The target was a type II toxin-antitoxin system RelE/ParE family toxin from Pseudomonadota.

Target sequence: MESKHSWPVIWTPRAHAEYLSAVRYIAAERPAIAIEQGNLVRQAAGGLADYPRVGRPGRRRGTRELVVPGTPLIVVYRIQEQEARQIQIIRFLHGAQ

Starting minibinder sequence: NELERELAEAYIKYEENEGDDEKAEKLLKRILKLIRKLLKEADKDDDSSDSRYLKAFLKRFRREVKAALRAVIARRRRR

Structure prediction before any mutation:
Amino acid sequence: MESKHSWPVIWTPRAHAEYLSAVRYIAAERPAIAIEQGNLVRQAAGGLADYPRVGRPGRRRGTRELVVPGTPLIVVYRIQEQEARQIQIIRFLHGAQ
Amino acid sequence: NELERELAEAYIKYEENEGDDEKAEKLLKRILKLIRKLLKEADKDDDSSDSRYLKAFLKRFRREVKAALRAVIARRRRR
């Protein structure tokens, strides 16, 4: 039912690579935490399909930032309304909030 | 903690291979085996709060991985 109203969520190759790099970095010291946080990221990013404006306005014009709950991880995205309606995840950042 | 490292590596490879159902099936099966082994190890030493937390997380993750595996198998059988 909700898929009828959902925005497609895509990851740019850069954002996907940044996400995988962040998971690998955490896993070097805390493998179980890395898996848990990666799972939380997937859940948060998936939620953008239904709530595209949940992230705060980003530092760059036209972007938004979603802090993944319970983690220091940030999904940077933009809402594309022209041509093809979609959520485009353009960067993935890890670090202290 | 070698099992946890192996699990993280398998999970990362599974994530890297989105859209490749043949690789996904293999990786998800390996992930399930690793979760089972970790749960057995947690059962041996389950008096700590850290052991109980890890066990609860692994049980939740196992359910998700089983569901993902069923979906992958179903997709492969329809092709």

All structures and outcomes described here came from computational prediction and may not reflect real binding.

## Mutant 1: position 16

The binder replacement p.Glu16Gln came out behind in the prediction, so the reference (the best design so far) remained the starting sequence. Glu16, in helix 1, had rested against target Leu20 and formed a salt bridge with target Arg24. The mutant could not be placed reliably on the target. Glutamine keeps the shape of glutamate without its charge, which suggested that the charge mattered.

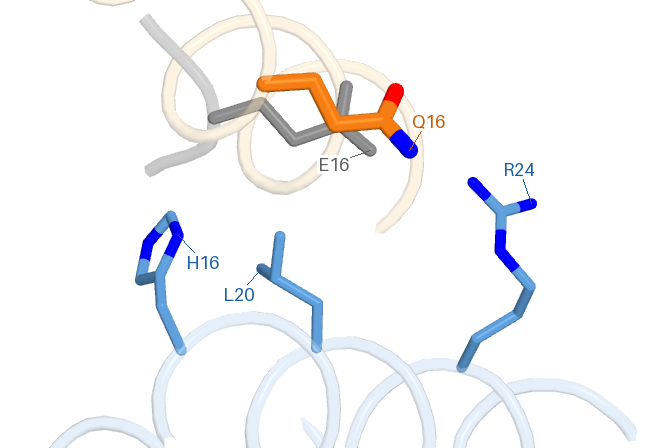
The p.Glu16Gln site, with the old side chain in gray, the new one in orange and target His16, Leu20 and Arg24 in blue. These views use one predicted model apiece and draw its polar contacts as dashes; the text follows the consensus of the predictions, so the two can differ.

## Mutant 2: position 4

The replacement p.Glu4Val was predicted to be tolerated, with about the same result as the reference, and was not kept. Glu4, early in helix 1, had touched target Pro31, while valine also reached Ala32. A nonpolar side chain suited these neighbors chemically but brought no evident benefit.

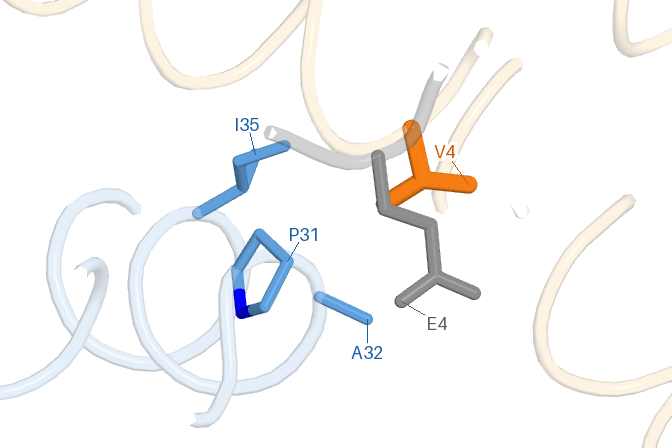
The p.Glu4Val site with target Pro31, Ala32 and Ile35.

## Mutant 3: position 12

For p.Ile12His, the predicted effect was strongly negative. Ile12 of helix 1 had nestled against target Val23 and Arg24, and with histidine the binding position became uncertain. A polar ring was probably a poor match for valine and the hydrocarbon stem of arginine.

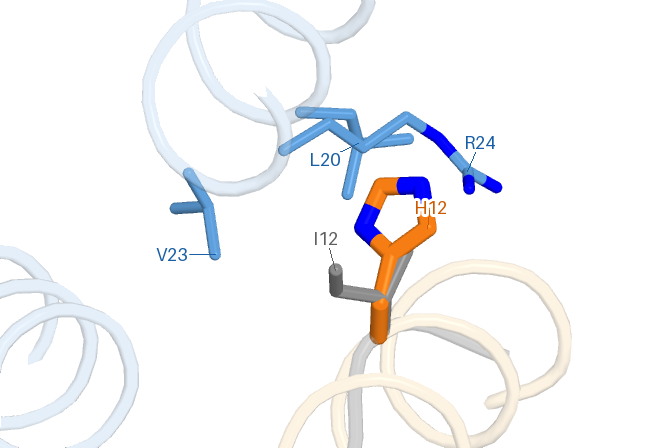
The p.Ile12His mutant laid onto the reference pose, with target Leu20, Val23 and Arg24.

## Mutant 4: position 57

The replacement p.Phe57Tyr was computed to be unfavorable. Phe57, in helix 3, had lain against target Ile35 and Glu36, whereas the mutant found no dependable placement. Tyrosine adds only a hydroxyl, so the site may have lacked room or a hydrogen-bonding partner for it.

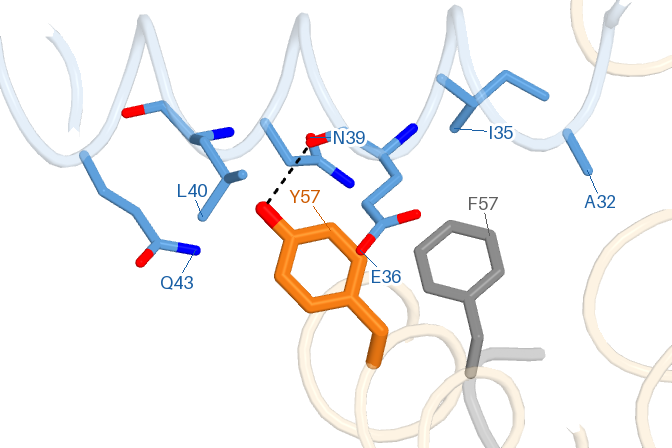
The p.Phe57Tyr site with target Ile35, Glu36 and Asn39.

## Mutant 5: positions 8, 61 and 64

Together, p.Ala8His, p.Phe61Tyr and p.Glu64Asp were expected to reduce affinity. Ala8 of helix 1 had fitted against target Pro31 and Ile35. In helix 3, Phe61 had touched target Ile35, and Glu64 had hydrogen-bonded to target Asn39. The mutant's arrangement on the target was uncertain. Added bulk and polarity near Ile35 offered a plausible cause, but no single replacement could be blamed.

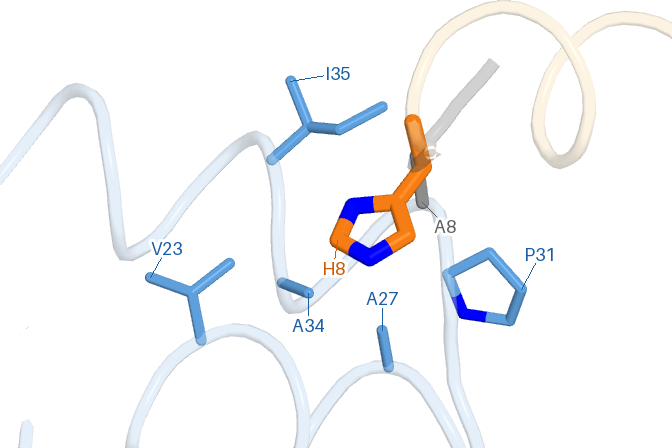
The p.Ala8His site with target Ala27, Pro31 and Ile35.

## Mutant 6: position 7

The replacement p.Leu7Tyr was predicted to be damaging. Leu7, in helix 1, had leaned on target Ile35, and the tyrosine mutant had no well-defined binding position. The larger, rigid ring may have crowded the interface.

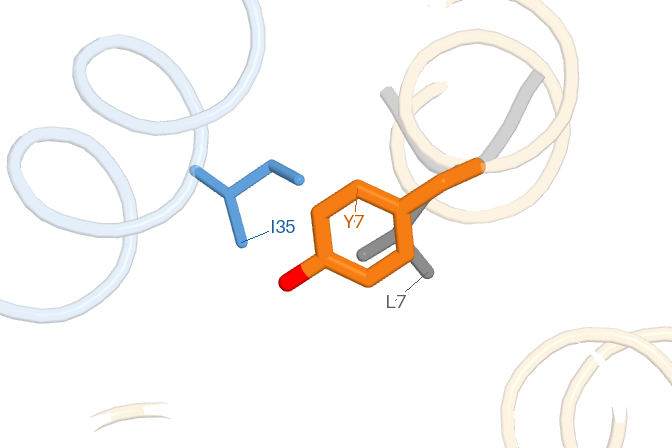
The p.Leu7Tyr mutant laid onto the reference pose, with target Ile35.

## Mutant 7: position 15

With p.Glu15Leu, the design came out ahead in the prediction and became the reference. Glu15 of helix 1 had touched target Tyr19 and formed a salt bridge with target Arg42. Leucine lay against both and also reached target Leu20, while Glu18, in the adjoining binder loop, took over the salt bridge. The binder thus appeared to gain nonpolar contact without giving up the charge pairing.

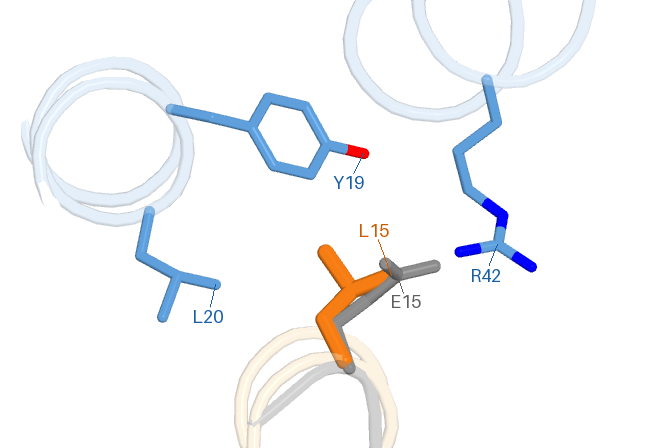
The p.Glu15Leu site with target Tyr19, Leu20 and Arg42.

## Mutant 8: position 7

The replacement p.Leu7Gly was predicted to be advantageous and was carried forward. Glycine only grazed target Ile35, against which leucine had rested. The contacts did not explain the gain, and glycine usually weakens a helix. Alongside the tyrosine result, however, it hinted that less bulk here let the helix settle better.

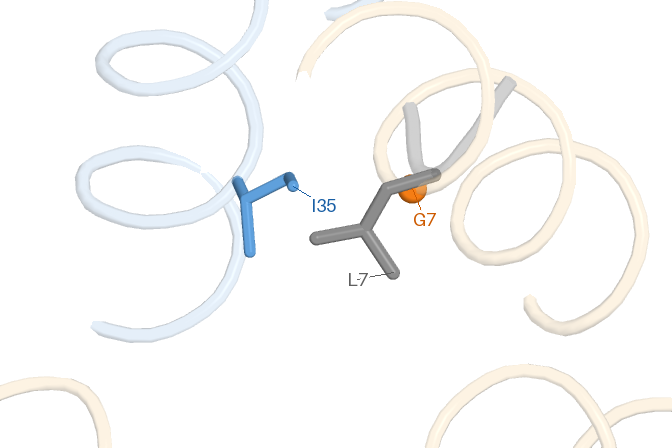
The p.Leu7Gly site with target Ile35.

## Mutant 9: position 4

The predicted effect of p.Glu4Leu was negative. Leucine touched target Pro31 and Ala32, as Glu4 did in the current reference. Elsewhere, binder Tyr14 gained packing and a hydrogen bond with target Arg42, and binder Leu15 reached target Val23. These additions left the poorer outcome unexplained.

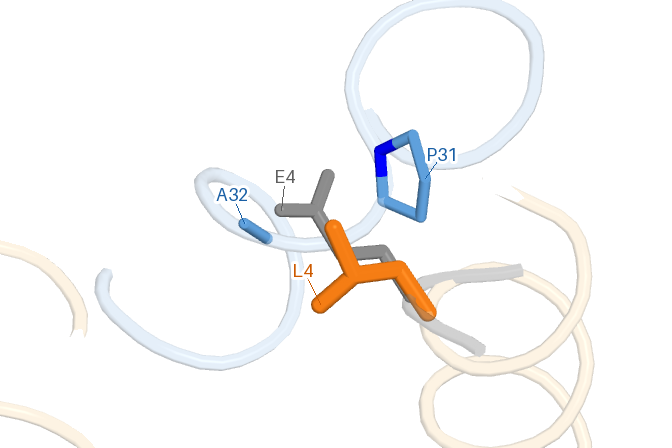
The p.Glu4Leu site with target Pro31 and Ala32.

## Mutant 10: position 61

The replacement p.Phe61Leu came out behind in the prediction. In the reference, Phe61 spanned target Ile35 and Asn39, but leucine met only Asn39. Although still hydrophobic, the smaller side chain apparently fell short of the isoleucine.

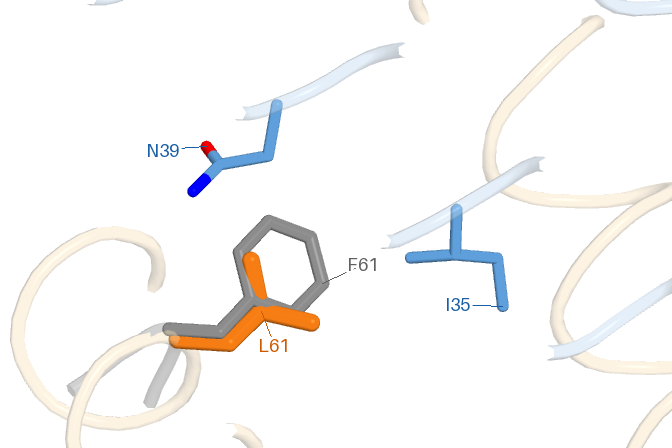
The p.Phe61Leu site with target Ile35 and Asn39.

## Mutant 11: position 57

On the current reference, p.Phe57Tyr was computed to be highly unfavorable. Tyrosine stayed against target Glu36 but lost phenylalanine's contact with Ile35. A backbone hydrogen bond between binder Leu15 and target His16 also disappeared. Accommodating the hydroxyl may have drawn the ring off its nonpolar partner and disturbed the wider fit.

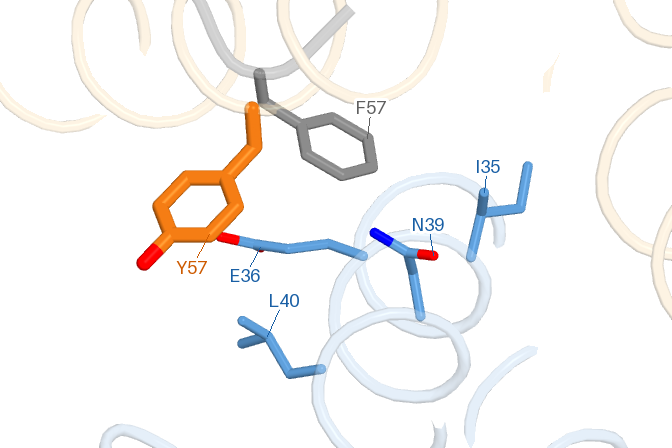
The p.Phe57Tyr site with target Ile35, Glu36, Asn39 and Leu40.

## Mutant 12: position 11

The replacement p.Tyr11Phe was expected to enhance affinity, and this mutant became the reference. Tyr11, in helix 1, had lain against target Ile35 and Gly38 and hydrogen-bonded to the backbone of Gly38 and Asn39. Phenylalanine gave up those bonds but rested on Ile35, Gly38, Asn39 and Arg42. Glycine leaves a shallow hollow on a helix surface, and the plain ring may have fitted it better. A buried hydroxyl does not always repay the cost of shedding water.

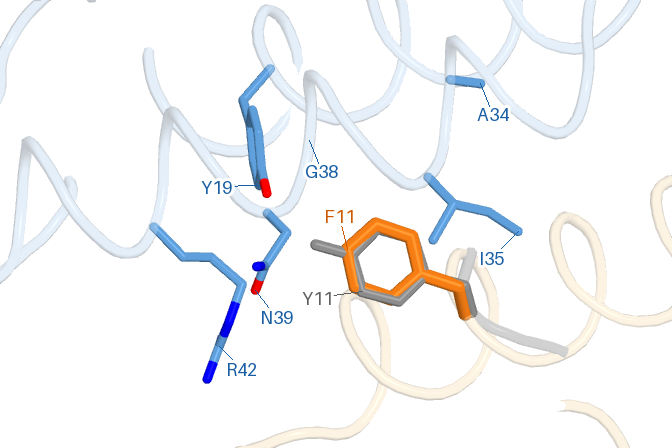
The p.Tyr11Phe site with target Ile35, Gly38, Asn39 and Arg42.

## Mutant 13: position 16

The replacement p.Glu16Phe was predicted to be severely damaging. Glutamate had touched target Leu20 and paired with Arg24, while the phenylalanine mutant could not be positioned with confidence. Like glutamine, phenylalanine lacked the negative charge, and its bulk may have compounded the loss.

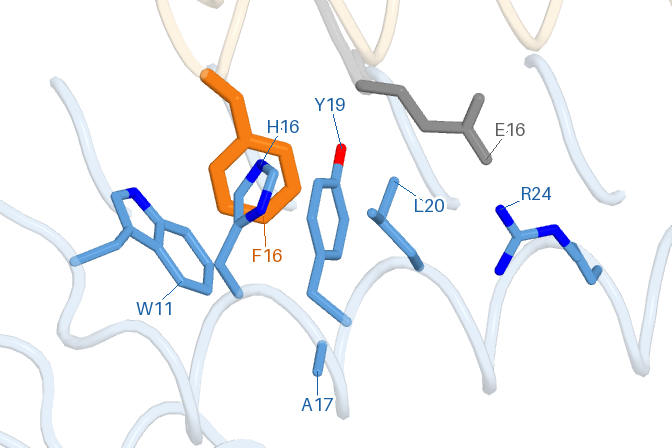
The p.Glu16Phe mutant laid onto the reference pose, with target His16, Leu20 and Arg24.

## Mutant 14: positions 18, 21 and 51

The combination of p.Glu18His, p.Asp21Asn and p.Ser51Thr came out far behind in the prediction. The binder adopted a different pose, in which His18 only brushed target Tyr51 and the salt bridge from Glu18 to target Arg42 was gone. Asp21 in helix 2 and Ser51 in helix 3 had made no persistent target contact, but Asn21 now hydrogen-bonded to target Tyr51 and Thr51 to target Arg30. These bonds apparently did not compensate for the original fit, and the individual effects could not be separated.

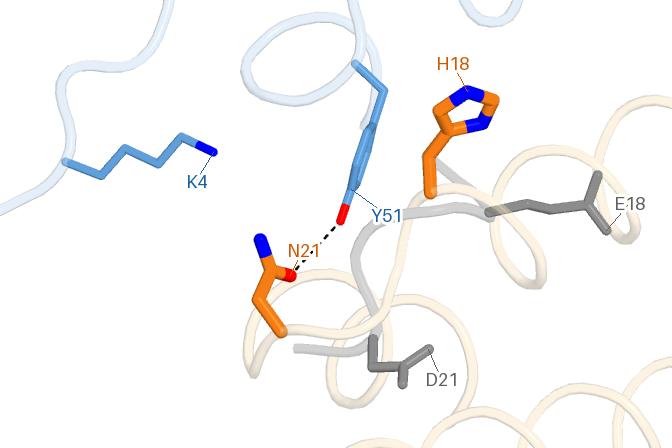
The p.Glu18His and p.Asp21Asn sites, with the old binder laid onto the new pose, near target Lys4 and Tyr51.

## Mutant 15: positions 4, 18 and 65

Jointly, p.Glu4Leu, p.Glu18His and p.Val65Ala were computed to be unfavorable. The pose shifted, leaving Leu4 without the contacts to target Pro31 and Ala32 and His18 without the salt bridge to target Arg42. Binder Phe11 also lost Arg42. Position 65, in helix 3, had no lasting target contact before or after. His18 had now accompanied an altered pose twice, although it was never tested alone.

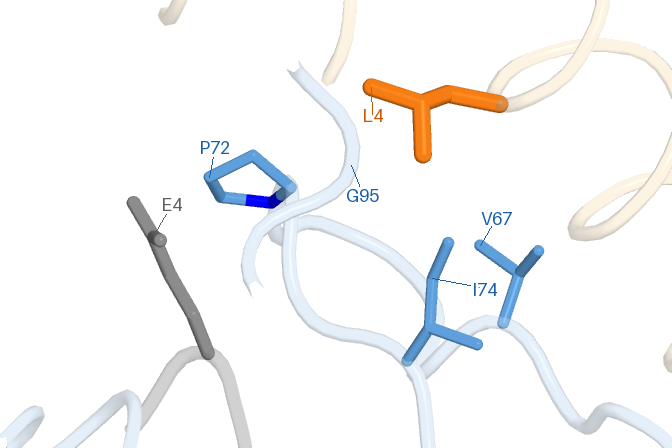
The p.Glu4Leu site, with the old binder laid onto the new pose, near target Val67, Pro72, Ile74 and Gly95.

## Mutant 16: position 23

The predicted effect of p.Lys23Val was essentially neutral, and the reference was retained. Neither side chain at this helix 2 position consistently touched the target, which probably explained why removing a charge mattered so little.

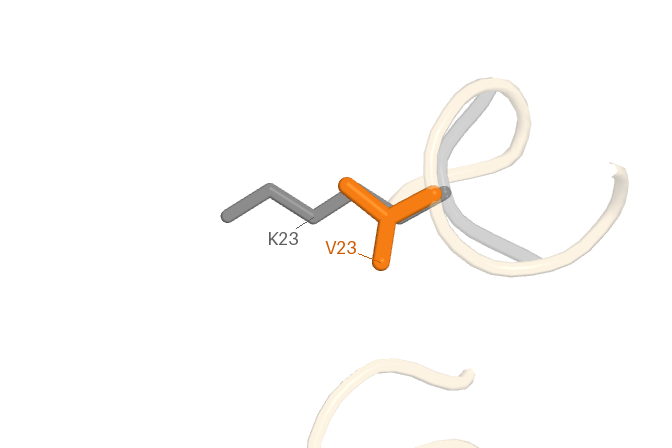
The p.Lys23Val site, with no target residue close enough to be drawn.

## Mutant 17: position 8

The replacement p.Ala8Glu was expected to reduce affinity sharply. Alanine had tucked its methyl group against target Pro31 and Ile35, and with glutamate no reliable complex emerged. A longer, charged side chain was probably hard to fit into this close, nonpolar contact.

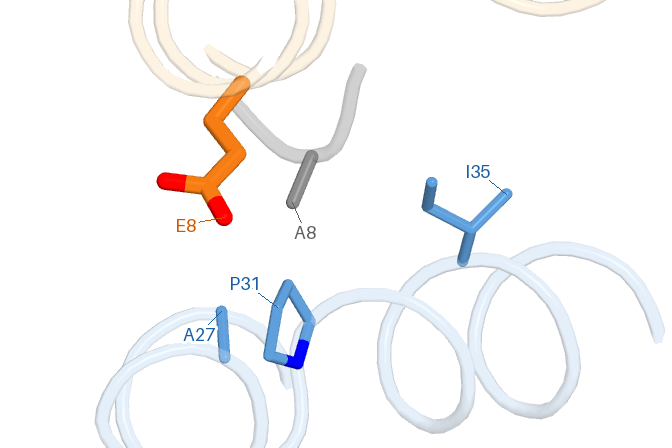
The p.Ala8Glu mutant laid onto the reference pose, with target Ala27, Pro31 and Ile35.

## Mutant 18: position 11

For p.Phe11Asn, the predicted effect was markedly negative. The ring had covered target Ile35, Gly38, Asn39 and Arg42, whereas the mutant's placement was uncertain. Small, polar asparagine presumably could not fill a space that both tyrosine and phenylalanine had occupied.

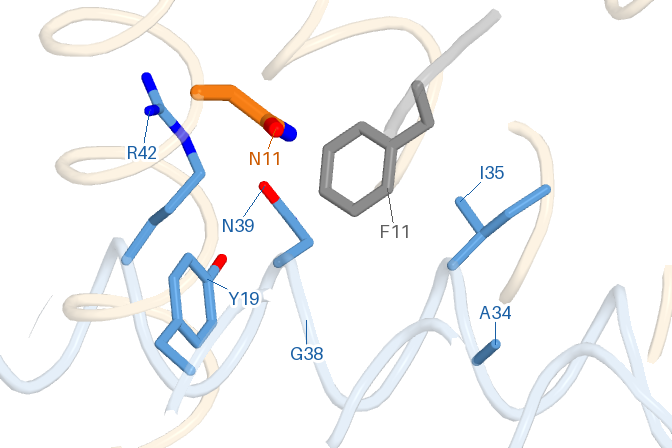
The p.Phe11Asn mutant laid onto the reference pose, with target Ile35, Gly38, Asn39 and Arg42.

## Mutant 19: positions 4, 18 and 64

Combined, p.Glu4Leu, p.Glu18Gln and p.Glu64Asp were predicted to be advantageous, and all were kept. Leu4 preserved the contacts with target Pro31 and Ala32, and the shorter Asp64 preserved the hydrogen bonds to target Asn39 and Gln43. Gln18 exchanged the salt bridge to target Arg42 for packing and a hydrogen bond with target His16. Binder Phe11 lost Arg42, and binder Leu15 lost target Leu20. The new His16 contact may have helped, but no replacement could be credited individually, and p.Glu4Leu alone had been unfavorable on an earlier reference.

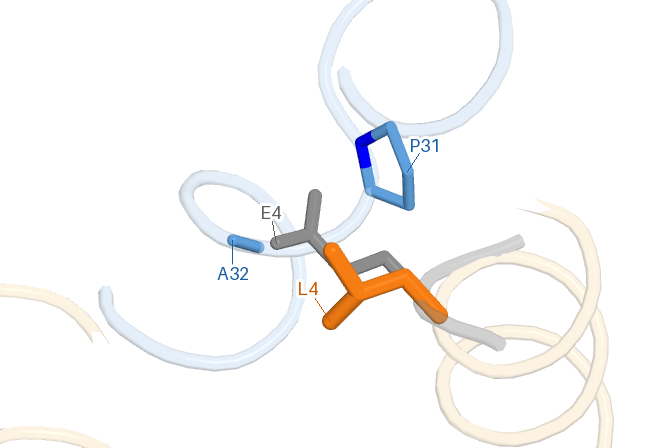
The p.Glu4Leu site with target Pro31 and Ala32.

## The final design

Mutant 19 was the best overall, coming out far ahead of the starting design in the prediction, with a confidently modelled interface. It carried p.Glu4Leu, p.Leu7Gly, p.Tyr11Phe, p.Glu15Leu, p.Glu18Gln and p.Glu64Asp.

Final sequence: NELLREGAEAFIKYLENQGDDEKAEKLLKRILKLIRKLLKEADKDDDSSDSRYLKAFLKRFRRDVKAALRAVIARRRRR

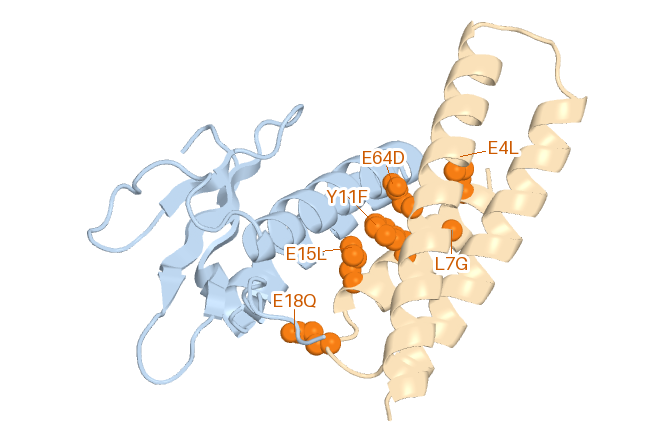
The final complex, with the target in pale blue, the binder in pale orange and side chains that differ from the start as orange spheres.

## What the predictions favored

The predictions favored a nonpolar center around target Ile35, supplied by a small Ala8 and the rings of Phe11, Phe57 and Phe61 on binder helices 1 and 3. Phenylalanine was preferred to tyrosine at positions 11 and 57, and to leucine at 61. At neighboring position 7, glycine did best. Aliphatic side chains suited position 12, facing target Val23 and Arg24, and position 15, facing target Tyr19. Binder Leu4 and Arg5 bordered target Pro31, although hydrophobicity at position 4 gave no benefit by itself.

Among polar contacts, the best supported was a negative charge at binder position 16, paired with target Arg24. The final design also had hydrogen bonds from Gln18 and the Leu15 backbone to target His16, from Tyr53 to target Glu36, and from Asp64 to target Asn39 and Gln43, though none was tested in isolation. It needed no salt bridge to target Arg42.

The predictions argued against a large ring at binder position 7, a long charged side chain at 8, small polar residues at 11, histidine at 12, a hydroxyl at 57, a smaller side chain at 61 and loss of the charge at 16.